# A helical minibinder against a Chloroflexota replication protein

The surface covered by the binder, on a replication protein from Chloroflexota, was a patch of largely nonpolar helical side chains bordered by loops and charged residues. Every structure and binding outcome described here came from computation rather than experiment.

Target sequence: MTQIIKTFTPGKEREQLSKAIVITIRNFMRQTEPDADTVDMVAFIILALREISDGIDQSVAAWEKRGYWVKADKYRLEWQWTGEFSSKLGLAFDALEWKTISTLLIEIMHRFGNLKVSDRHRMGKPWMGANLQYQKQRK

Starting binder, 90 residues: DKRERVRRLIRRFRRAIRRTRELLSSPDFRDPAEAPMVDFVLQFAESTYEFLVRNDSDEISDEFLDFIEEFVEQREKFVRLQEREARRRR

Structure prediction before any mutation:
Amino acid sequence: MTQIIKTFTPGKEREQLSKAIVITIRNFMRQTEPDADTVDMVAFIILALREISDGIDQSVAAWEKRGYWVKADKYRLEWQWTGEFSSKLGLAFDALEWKTISTLLIEIMHRFGNLKVSDRHRMGKPWMGANLQYQKQRK
Amino acid sequence: DKRERVRRLIRRFRRAIRRTRELLSSPDFRDPAEAPMVDFVLQFAESTYEFLVRNDSDEISDEFLDFIEEFVEQREKFVRLQEREARRRR
């Protein structure tokens, strides 16, 4: 995983990744032609959703070990889609199926529809270098 | 109100998509190498249109609708520019 957000608690890291995904999708949909940034943007979204899913899995496992199974089930159900969408987006990306990619990105934006992301955000271009990272992890 | 907003967005996307497809089939389209660019833009507009048609308008957040409205405006400007470029070649 890219080291975009390493200094936060697990919950805060998840929030920052979610905001970065929204920012990335906004930039993707504003493009008029694909370029190297386009490929990085999709790769970043795949990796970020995977990181969110992995973080949820780790938290759920820890809560279940302590007997907090109701809390664990609630979080699993709330965030389960992130792993599913990361996988679907990865398959579409590997096949360069841009229509499927577009459809999935719009659904992701809908899932994050209540997330407030400032027009004056300071994340820059969180997708930079993500395709290289994605290709290294595929093996 | 939100339902009517979504209906207007659907009509705007439908019109922009139709105009873009007409441009792609026009003999005035300047450069076949630019067709992938126009197809790329068209696919995003089509995906957004399909999303608006299939979802309950009340379940779409106002913030996402604000973004979608900005997006359709950009697509309308894009197709208008491309139509103007095509006319220049006549």

Target Phe28, Met29, Ile106 and Met109 formed the middle of the patch. The binder covered them with Phe44 and Phe51 from its second helix and Phe64, Phe67 and Phe71 from its third. To one side, binder Phe40 lay against target Trp98 and the target loop from Gln31 to Pro34. Salt bridges to target Arg26, Arg30, Lys99 and Glu107 lined the rim.

Each candidate was made by substitutions in the baseline, the best binder up to that point, and was compared with it.

## The face of the second helix

Phe44→Tyr + Ser47→Asn brought a large predicted loss. Tyr44 still touched target Phe28 and Ser102, and Asn47 formed hydrogen bonds with target Ser102, Thr103 and the Lys99 backbone. However, binder Phe40 left target Trp98, and binder Glu50 and Arg75 lost their polar links to target Lys99 and Met29. Burying extra polar groups may have cost more than the new bonds repaid.

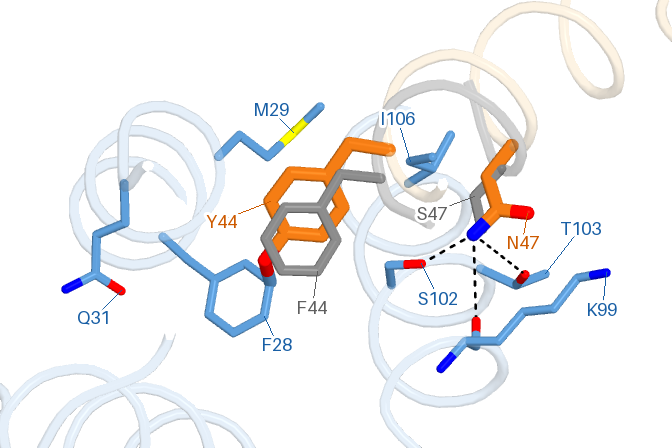
Phe44→Tyr + Ser47→Asn near target Phe28, Lys99, Ser102 and Thr103, with old side chains in gray, new ones in orange and target residues in blue. Only one of the repeated predictions is pictured each time, with dashes for its possible hydrogen bonds; only those that persist from model to model count as bonds in the text.

With Met37→Leu + Glu46→Leu, computed binding went down. Leu37 reached target Thr32 and Pro34 as well as Glu33, the methionine's partner, while either residue at position 46 only grazed target Lys99. Binder Phe44 also gained target Leu105, so the contacts left the decline unexplained.

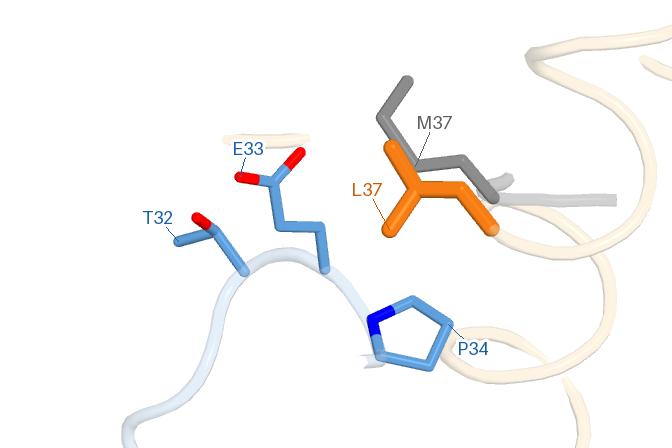
Met37→Leu beside target Thr32, Glu33 and Pro34.

Phe51→Arg + Gln74→Ile was strongly disfavored by the calculation. Phe51 had rested against target Ile106, Glu107 and His110, whereas Gln74 had only brushed target Arg30. The candidate could not be placed reliably on the target, so its contacts were unknown. Exchanging a well-seated ring for a flexible, charged chain seemed the likelier cause.

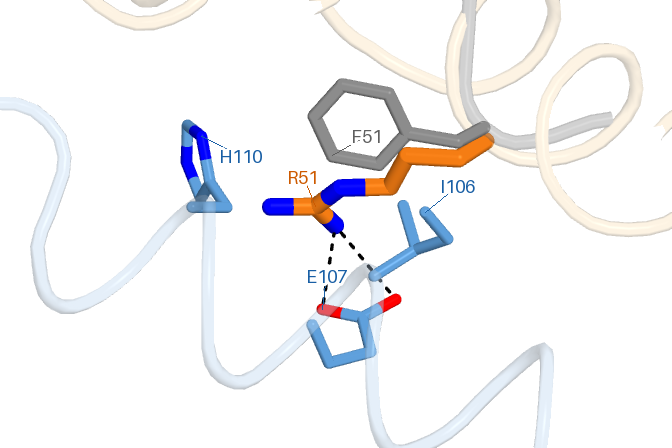
Phe51→Arg with target Ile106, Glu107 and His110.

## The flanking loops and the edges of the patch

Glu63→Asp + Phe78→Lys left predicted binding essentially unchanged, and the starting design remained the baseline. The shorter Asp63 gave up the salt bridge to target Arg26 and most of the contact with target Lys116. Position 78 had no lasting partner in either form. That rim salt bridge therefore appeared dispensable.

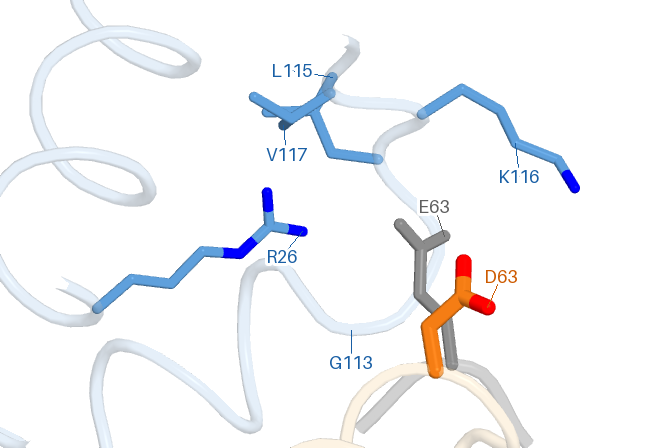
Glu63→Asp near target Arg26, Leu115 and Lys116.

Computed binding also held level with Gln43→Ile + Glu59→Pro, which was not adopted. Ile43 kept the glutamine's contact with target Lys99 and added Trp98, while position 59 still only skimmed target His110. Binder Phe40 meanwhile lost target Trp98, and binder Ser47 lost its hydrogen bond to target Thr103, so gains and losses may have cancelled.

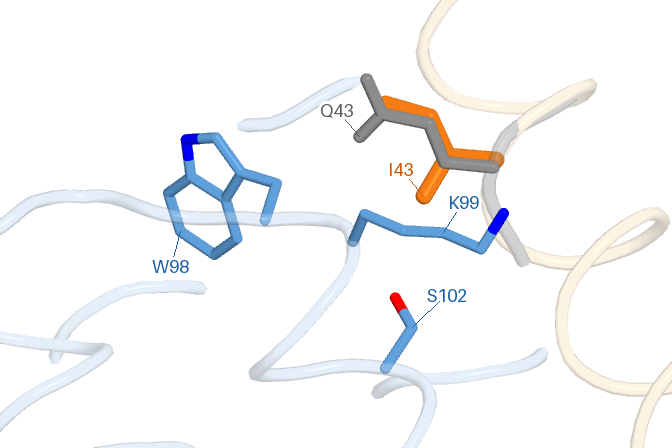
Gln43→Ile beside target Trp98, Lys99 and Ser102.

Phe40→Ser + Glu70→Lys reduced predicted binding. The Phe40 ring had spanned target Gln31, Thr32, Glu33, Pro34 and Trp98, of which serine retained only Trp98. The charge reversal at position 70 traded a salt bridge with target Arg30 for one with target Asp119. Uncovering the loop was a plausible cause, although the two substitutions were not separated.

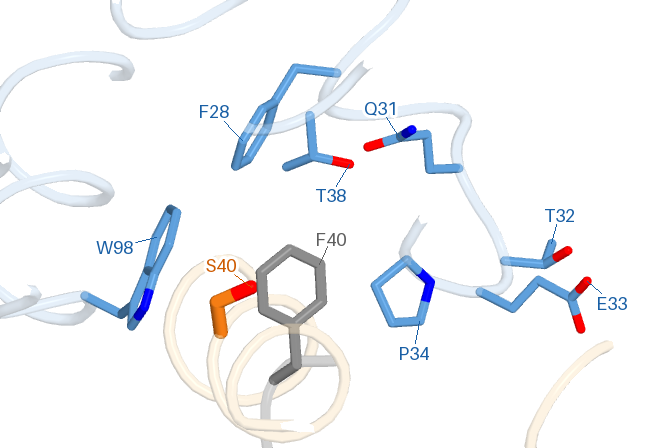
Phe40→Ser with target Trp98 and the target loop from Gln31 to Pro34.

For Glu46→Ser + Phe51→Ser, the predicted loss was large. Position 46 gave up only a marginal contact with target Lys99. Ser51 formed a hydrogen bond with target Glu107 but no longer covered target Ile106 and His110, although binder Thr48 now met Ile106. As with arginine earlier, a polar side chain seemed a poor replacement for this ring.

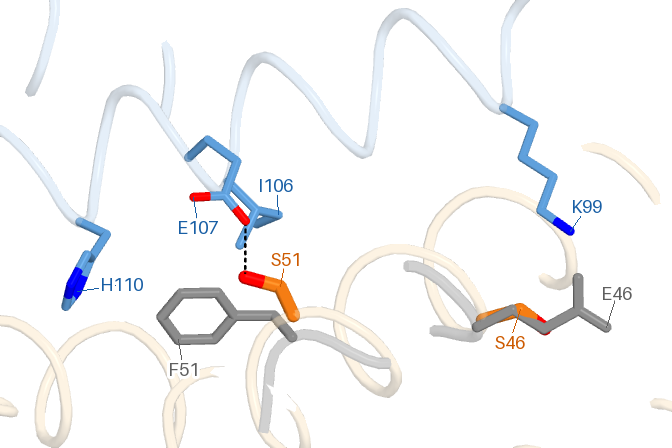
Glu46→Ser + Phe51→Ser near target Lys99, Ile106, Glu107 and His110.

## The charged rim

Glu63→Phe + Glu70→Leu sent computed binding sharply down. The salt bridges to target Arg26 and Arg30 disappeared, with Phe63 lying against target Leu115 and Lys116 and Leu70 against Arg30. Across the interface, binder Phe40 slipped from target Glu33 and Pro34. Nonpolar side chains probably suited this basic rim poorly, and may have disturbed the seating of the binder.

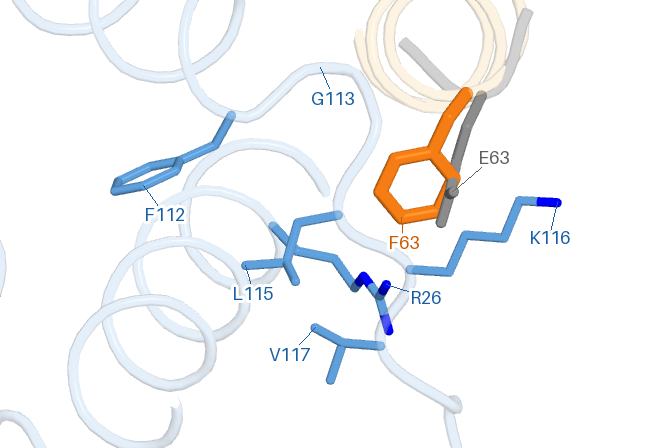
Glu63→Phe among target Arg26, Leu115 and Lys116.

Arg54→Ala + Glu70→Ser made no appreciable difference to predicted binding and was not carried forward. The salt bridges to target Glu107 and Arg30 were both removed, and neither small side chain found a steady partner. Exposed ion pairs often contribute little because water solvates the separated charges well, which may have been the case here.

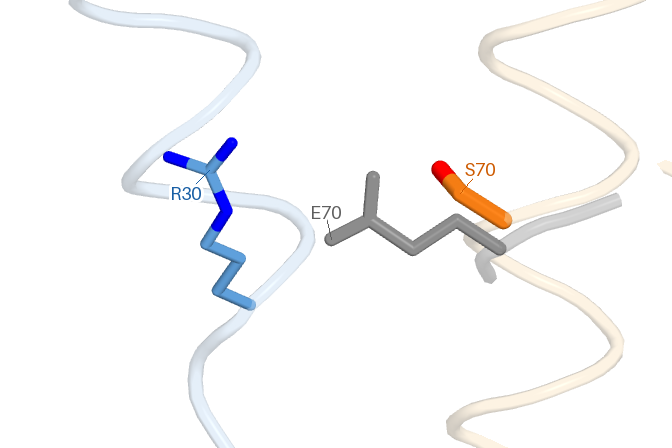
Glu70→Ser opposite target Arg30.

## Around target Trp98 and Lys99

Pro36→Thr + Gln43→Ile improved predicted binding, and this candidate became the baseline. Ile43 again added target Trp98 to the contact with Lys99, this time without binder Phe40 losing the tryptophan, while binder Glu70 lost its salt bridge to target Arg30. Position 36 had no stable target contact before or after, though replacing proline could have altered the local helix. Since Ile43 had brought no gain alongside Pro59, the credit belonged to the pair.

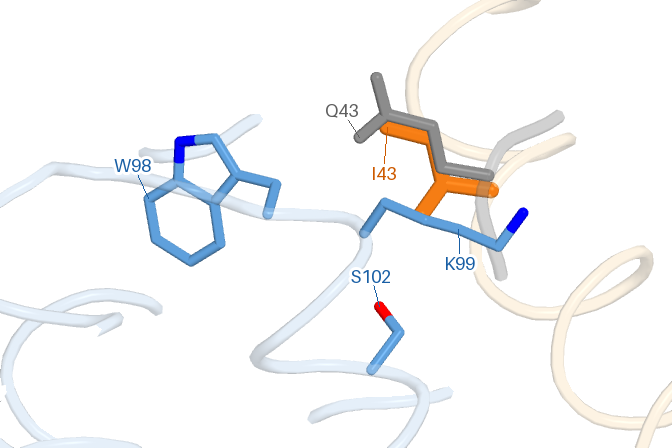
Gln43→Ile shown with target Trp98, Lys99 and Ser102.

After Ile43→Met + Gln82→Phe, computed binding stayed about the same, so the baseline kept Ile43. Methionine touched the same target residues, Trp98 and Lys99, and position 82 remained outside the interface. New contacts from binder Ser47 and Thr48 to target Thr103 and Ile106 brought no evident benefit. Either nonpolar side chain appeared acceptable at position 43.

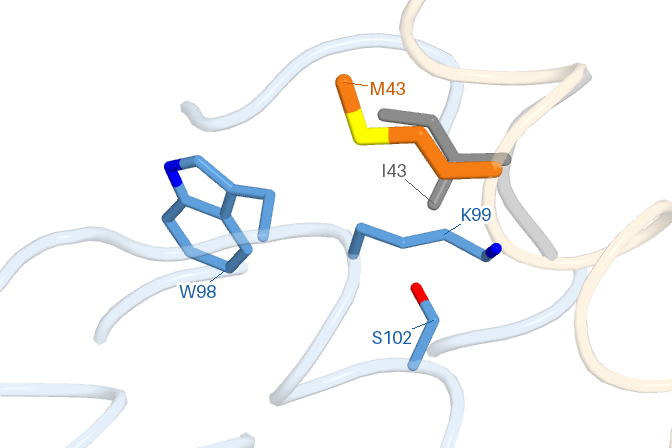
Ile43→Met next to target Trp98, Lys99 and Ser102.

Phe40→Ser + Glu50→Asp was disfavored by the calculation. Of the ring's broad footprint, Ser40 kept only target Pro34, and the shorter Asp50 lost the salt bridge to target Lys99. Binder Glu70 regained its bridge to target Arg30. A second decline with Ser40, beside a different substitution, strengthened the inference that this site needed a large side chain.

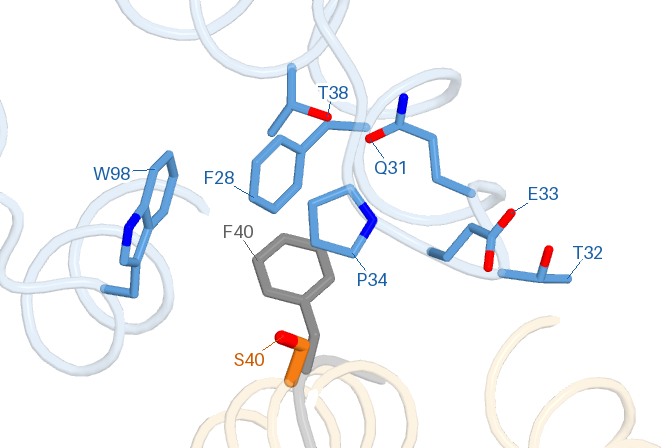
Phe40→Ser near target Thr32, Glu33, Pro34 and Trp98.

Glu46→Gly + Glu50→Tyr greatly reduced predicted binding. Neither new residue held a target contact, and the salt bridge from position 50 to target Lys99 was gone. The binder shifted on the surface, taking its Phe40 away from target Gln31, Thr32 and Glu33 and onto Ser102. Glycine may have loosened the helix, or the lost charges may have helped orient it.

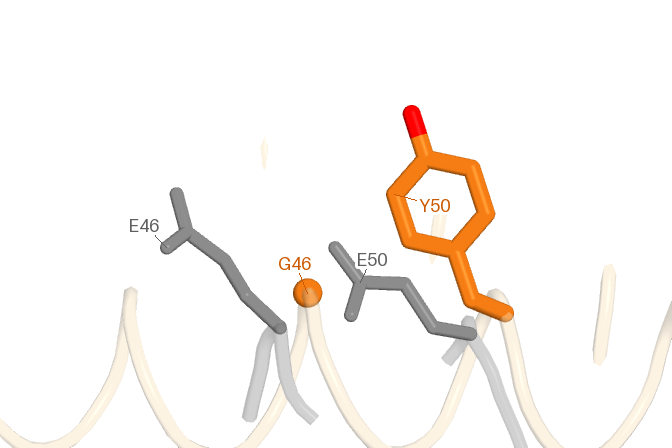
Glu46→Gly + Glu50→Tyr, with the old binder laid onto the new pose and no target residue near enough to be drawn.

## The central patch and its borders

With Ser47→Ala + Ile60→Leu, computed binding went up, and both substitutions joined the baseline. Ala47 sat against target Ser102 as serine had, and Leu60, like isoleucine, scarcely reached target His110. The new contacts arose elsewhere: binder Thr48 and Phe67 met target Ile106, and binder Glu70 met target Met29. Alanine, which favors helices and has no hydroxyl to desolvate, may have allowed closer seating, but its effect was not isolated from that of Leu60.

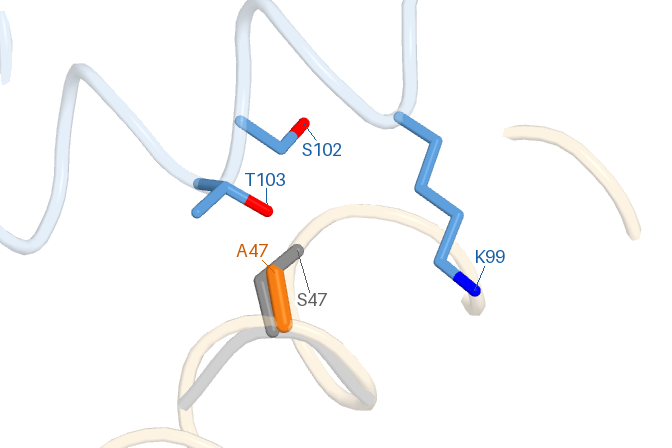
Ser47→Ala facing target Lys99, Ser102 and Thr103.

Glu63→Ser + Phe64→Trp produced a predicted loss. Ser63 let go of target Lys116 and only grazed target Gly113 and Leu115. Trp64 kept the phenylalanine's partners, target Ile106, Met109 and His110, but binder Phe67 and Glu70 lost their recently gained contacts with target Ile106 and Met29. The larger ring may have propped the third helix away from the surface.

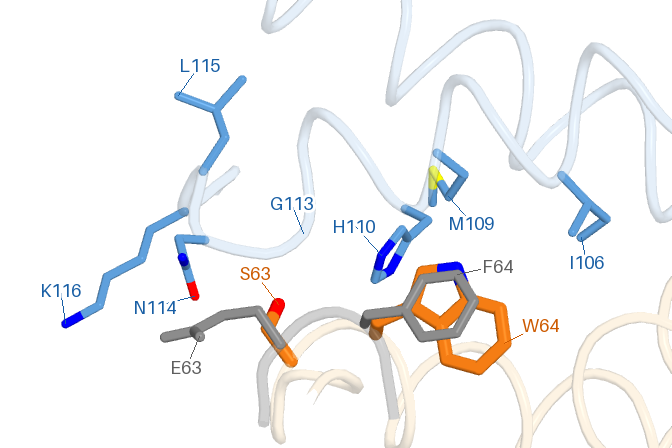
Glu63→Ser + Phe64→Trp near target Ile106, Met109, His110 and Lys116.

Phe64→Val + Phe67→Leu lowered computed binding as well. Val64 touched target Met109 and Gly113 but lost Ile106 and His110, while Leu67 kept target Arg26 and Met109 but lost Met29 and Ile106. Binder Ile68 picked up target Met109. Nonpolar character alone seemed insufficient, since the smaller side chains covered less of the central patch.

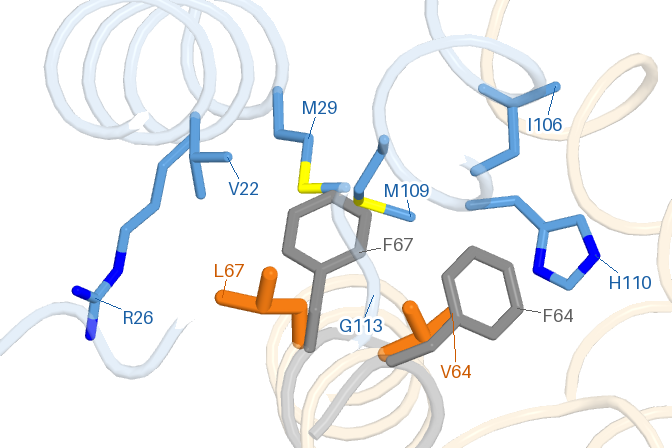
Phe64→Val + Phe67→Leu with target Arg26, Met29, Ile106, Met109 and His110.

For Ala47→Leu + Glu59→Asp, predicted binding was reduced. Leu47 leaned on target Lys99 instead of Ser102, and binder Phe44 lost target Ile106. Asp59 gained a backbone hydrogen bond with target His110, which glutamate had only brushed. Together with the earlier asparagine, this suggested that position 47 had little room, though neither residue was tried alone.

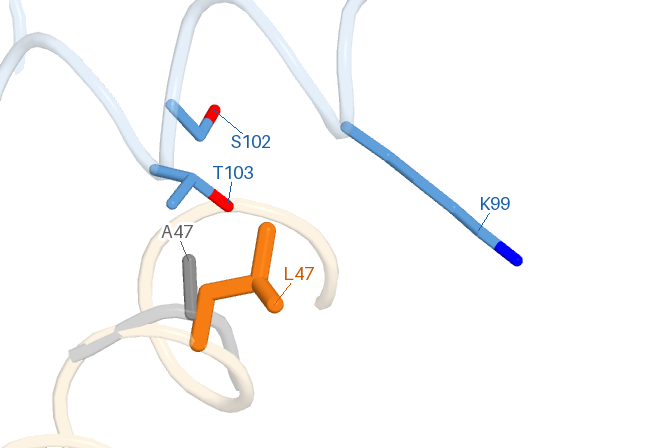
Ala47→Leu beside target Lys99, Ser102 and Thr103.

Phe44→Tyr + Glu63→Gln was disfavored by the calculation. In this baseline Phe44 touched target Phe28, Met29, Ser102, Leu105 and Ile106, whereas tyrosine retained only Phe28 and Ser102. Gln63 exchanged contact with target Lys116 for hydrogen bonds to the backbone of target Gly113 and Leu115. Both candidates bearing Tyr44 had now fallen short, consistent with a hydroxyl fitting poorly in this mostly nonpolar site.

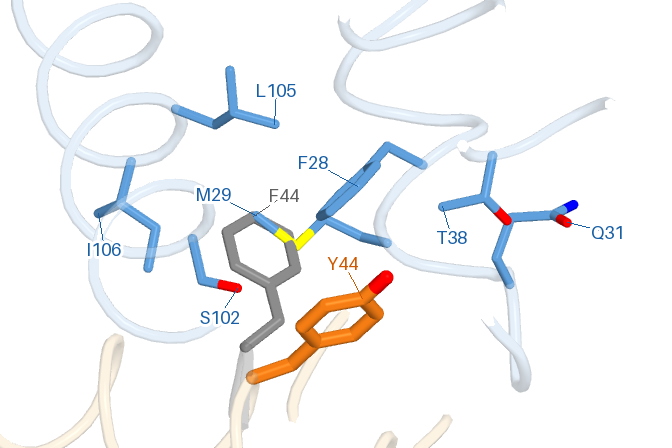
Phe44→Tyr among target Phe28, Met29, Ser102, Leu105 and Ile106.

Met37→His + Lys77→Ala left computed binding about where it was, and the baseline stood. His37 touched target Glu33 where methionine had touched Thr32, and position 77 had no steady partner in either form. Binder Glu70 gained a salt bridge to target Arg26, another change in rim pairing with little apparent effect.

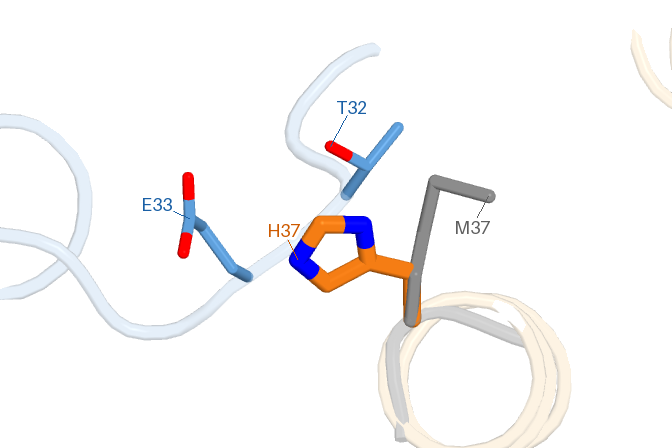
Met37→His alongside target Thr32 and Glu33.

## The interface as a whole

The best design carried Pro36→Thr + Gln43→Ile + Ser47→Ala + Ile60→Leu. Its predicted binding was improved over the start, and its interface was modelled with confidence.

Final binder: DKRERVRRLIRRFRRAIRRTRELLSSPDFRDPAEATMVDFVLIFAEATYEFLVRNDSDELSDEFLDFIEEFVEQREKFVRLQEREARRRR

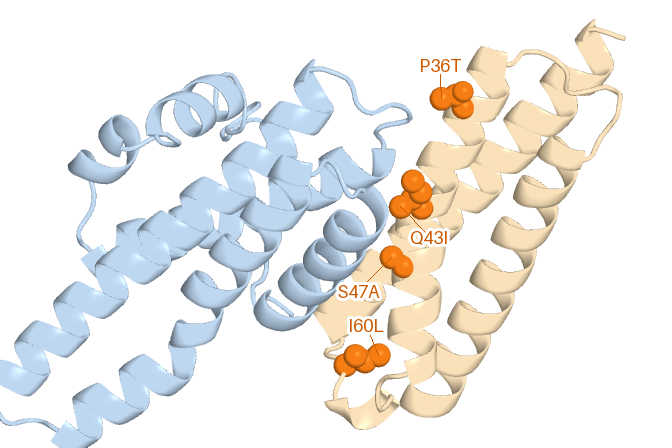
The final complex, with the target in pale blue, the binder in pale orange and side chains that differ from the start as orange spheres.

The predictions favored a binder that covered this target with phenylalanines. Binder Phe40 spanned target Trp98 and the neighboring loop, while binder Phe44, Phe51, Phe64 and Phe67 surrounded target Ile106 and extended over target Phe28, Met29, Met109 and His110. Every candidate that replaced any of these rings lost predicted binding, although each carried two substitutions. Around the rings, the favored design had a nonpolar residue at binder position 43, against target Trp98 and Lys99, and a small one at position 47, against target Ser102. These arrived with binder Thr36 and Leu60, whose roles the contacts did not reveal.

At the rim, the calculation tolerated the loss of several salt bridges, and added hydrogen bonds did not rescue candidates that had lost central packing. The predictions argued against polar or resized replacements for the rings, bulk at binder position 47, large nonpolar residues at 63 and 70 together, and glycine at 46 combined with tyrosine at 50.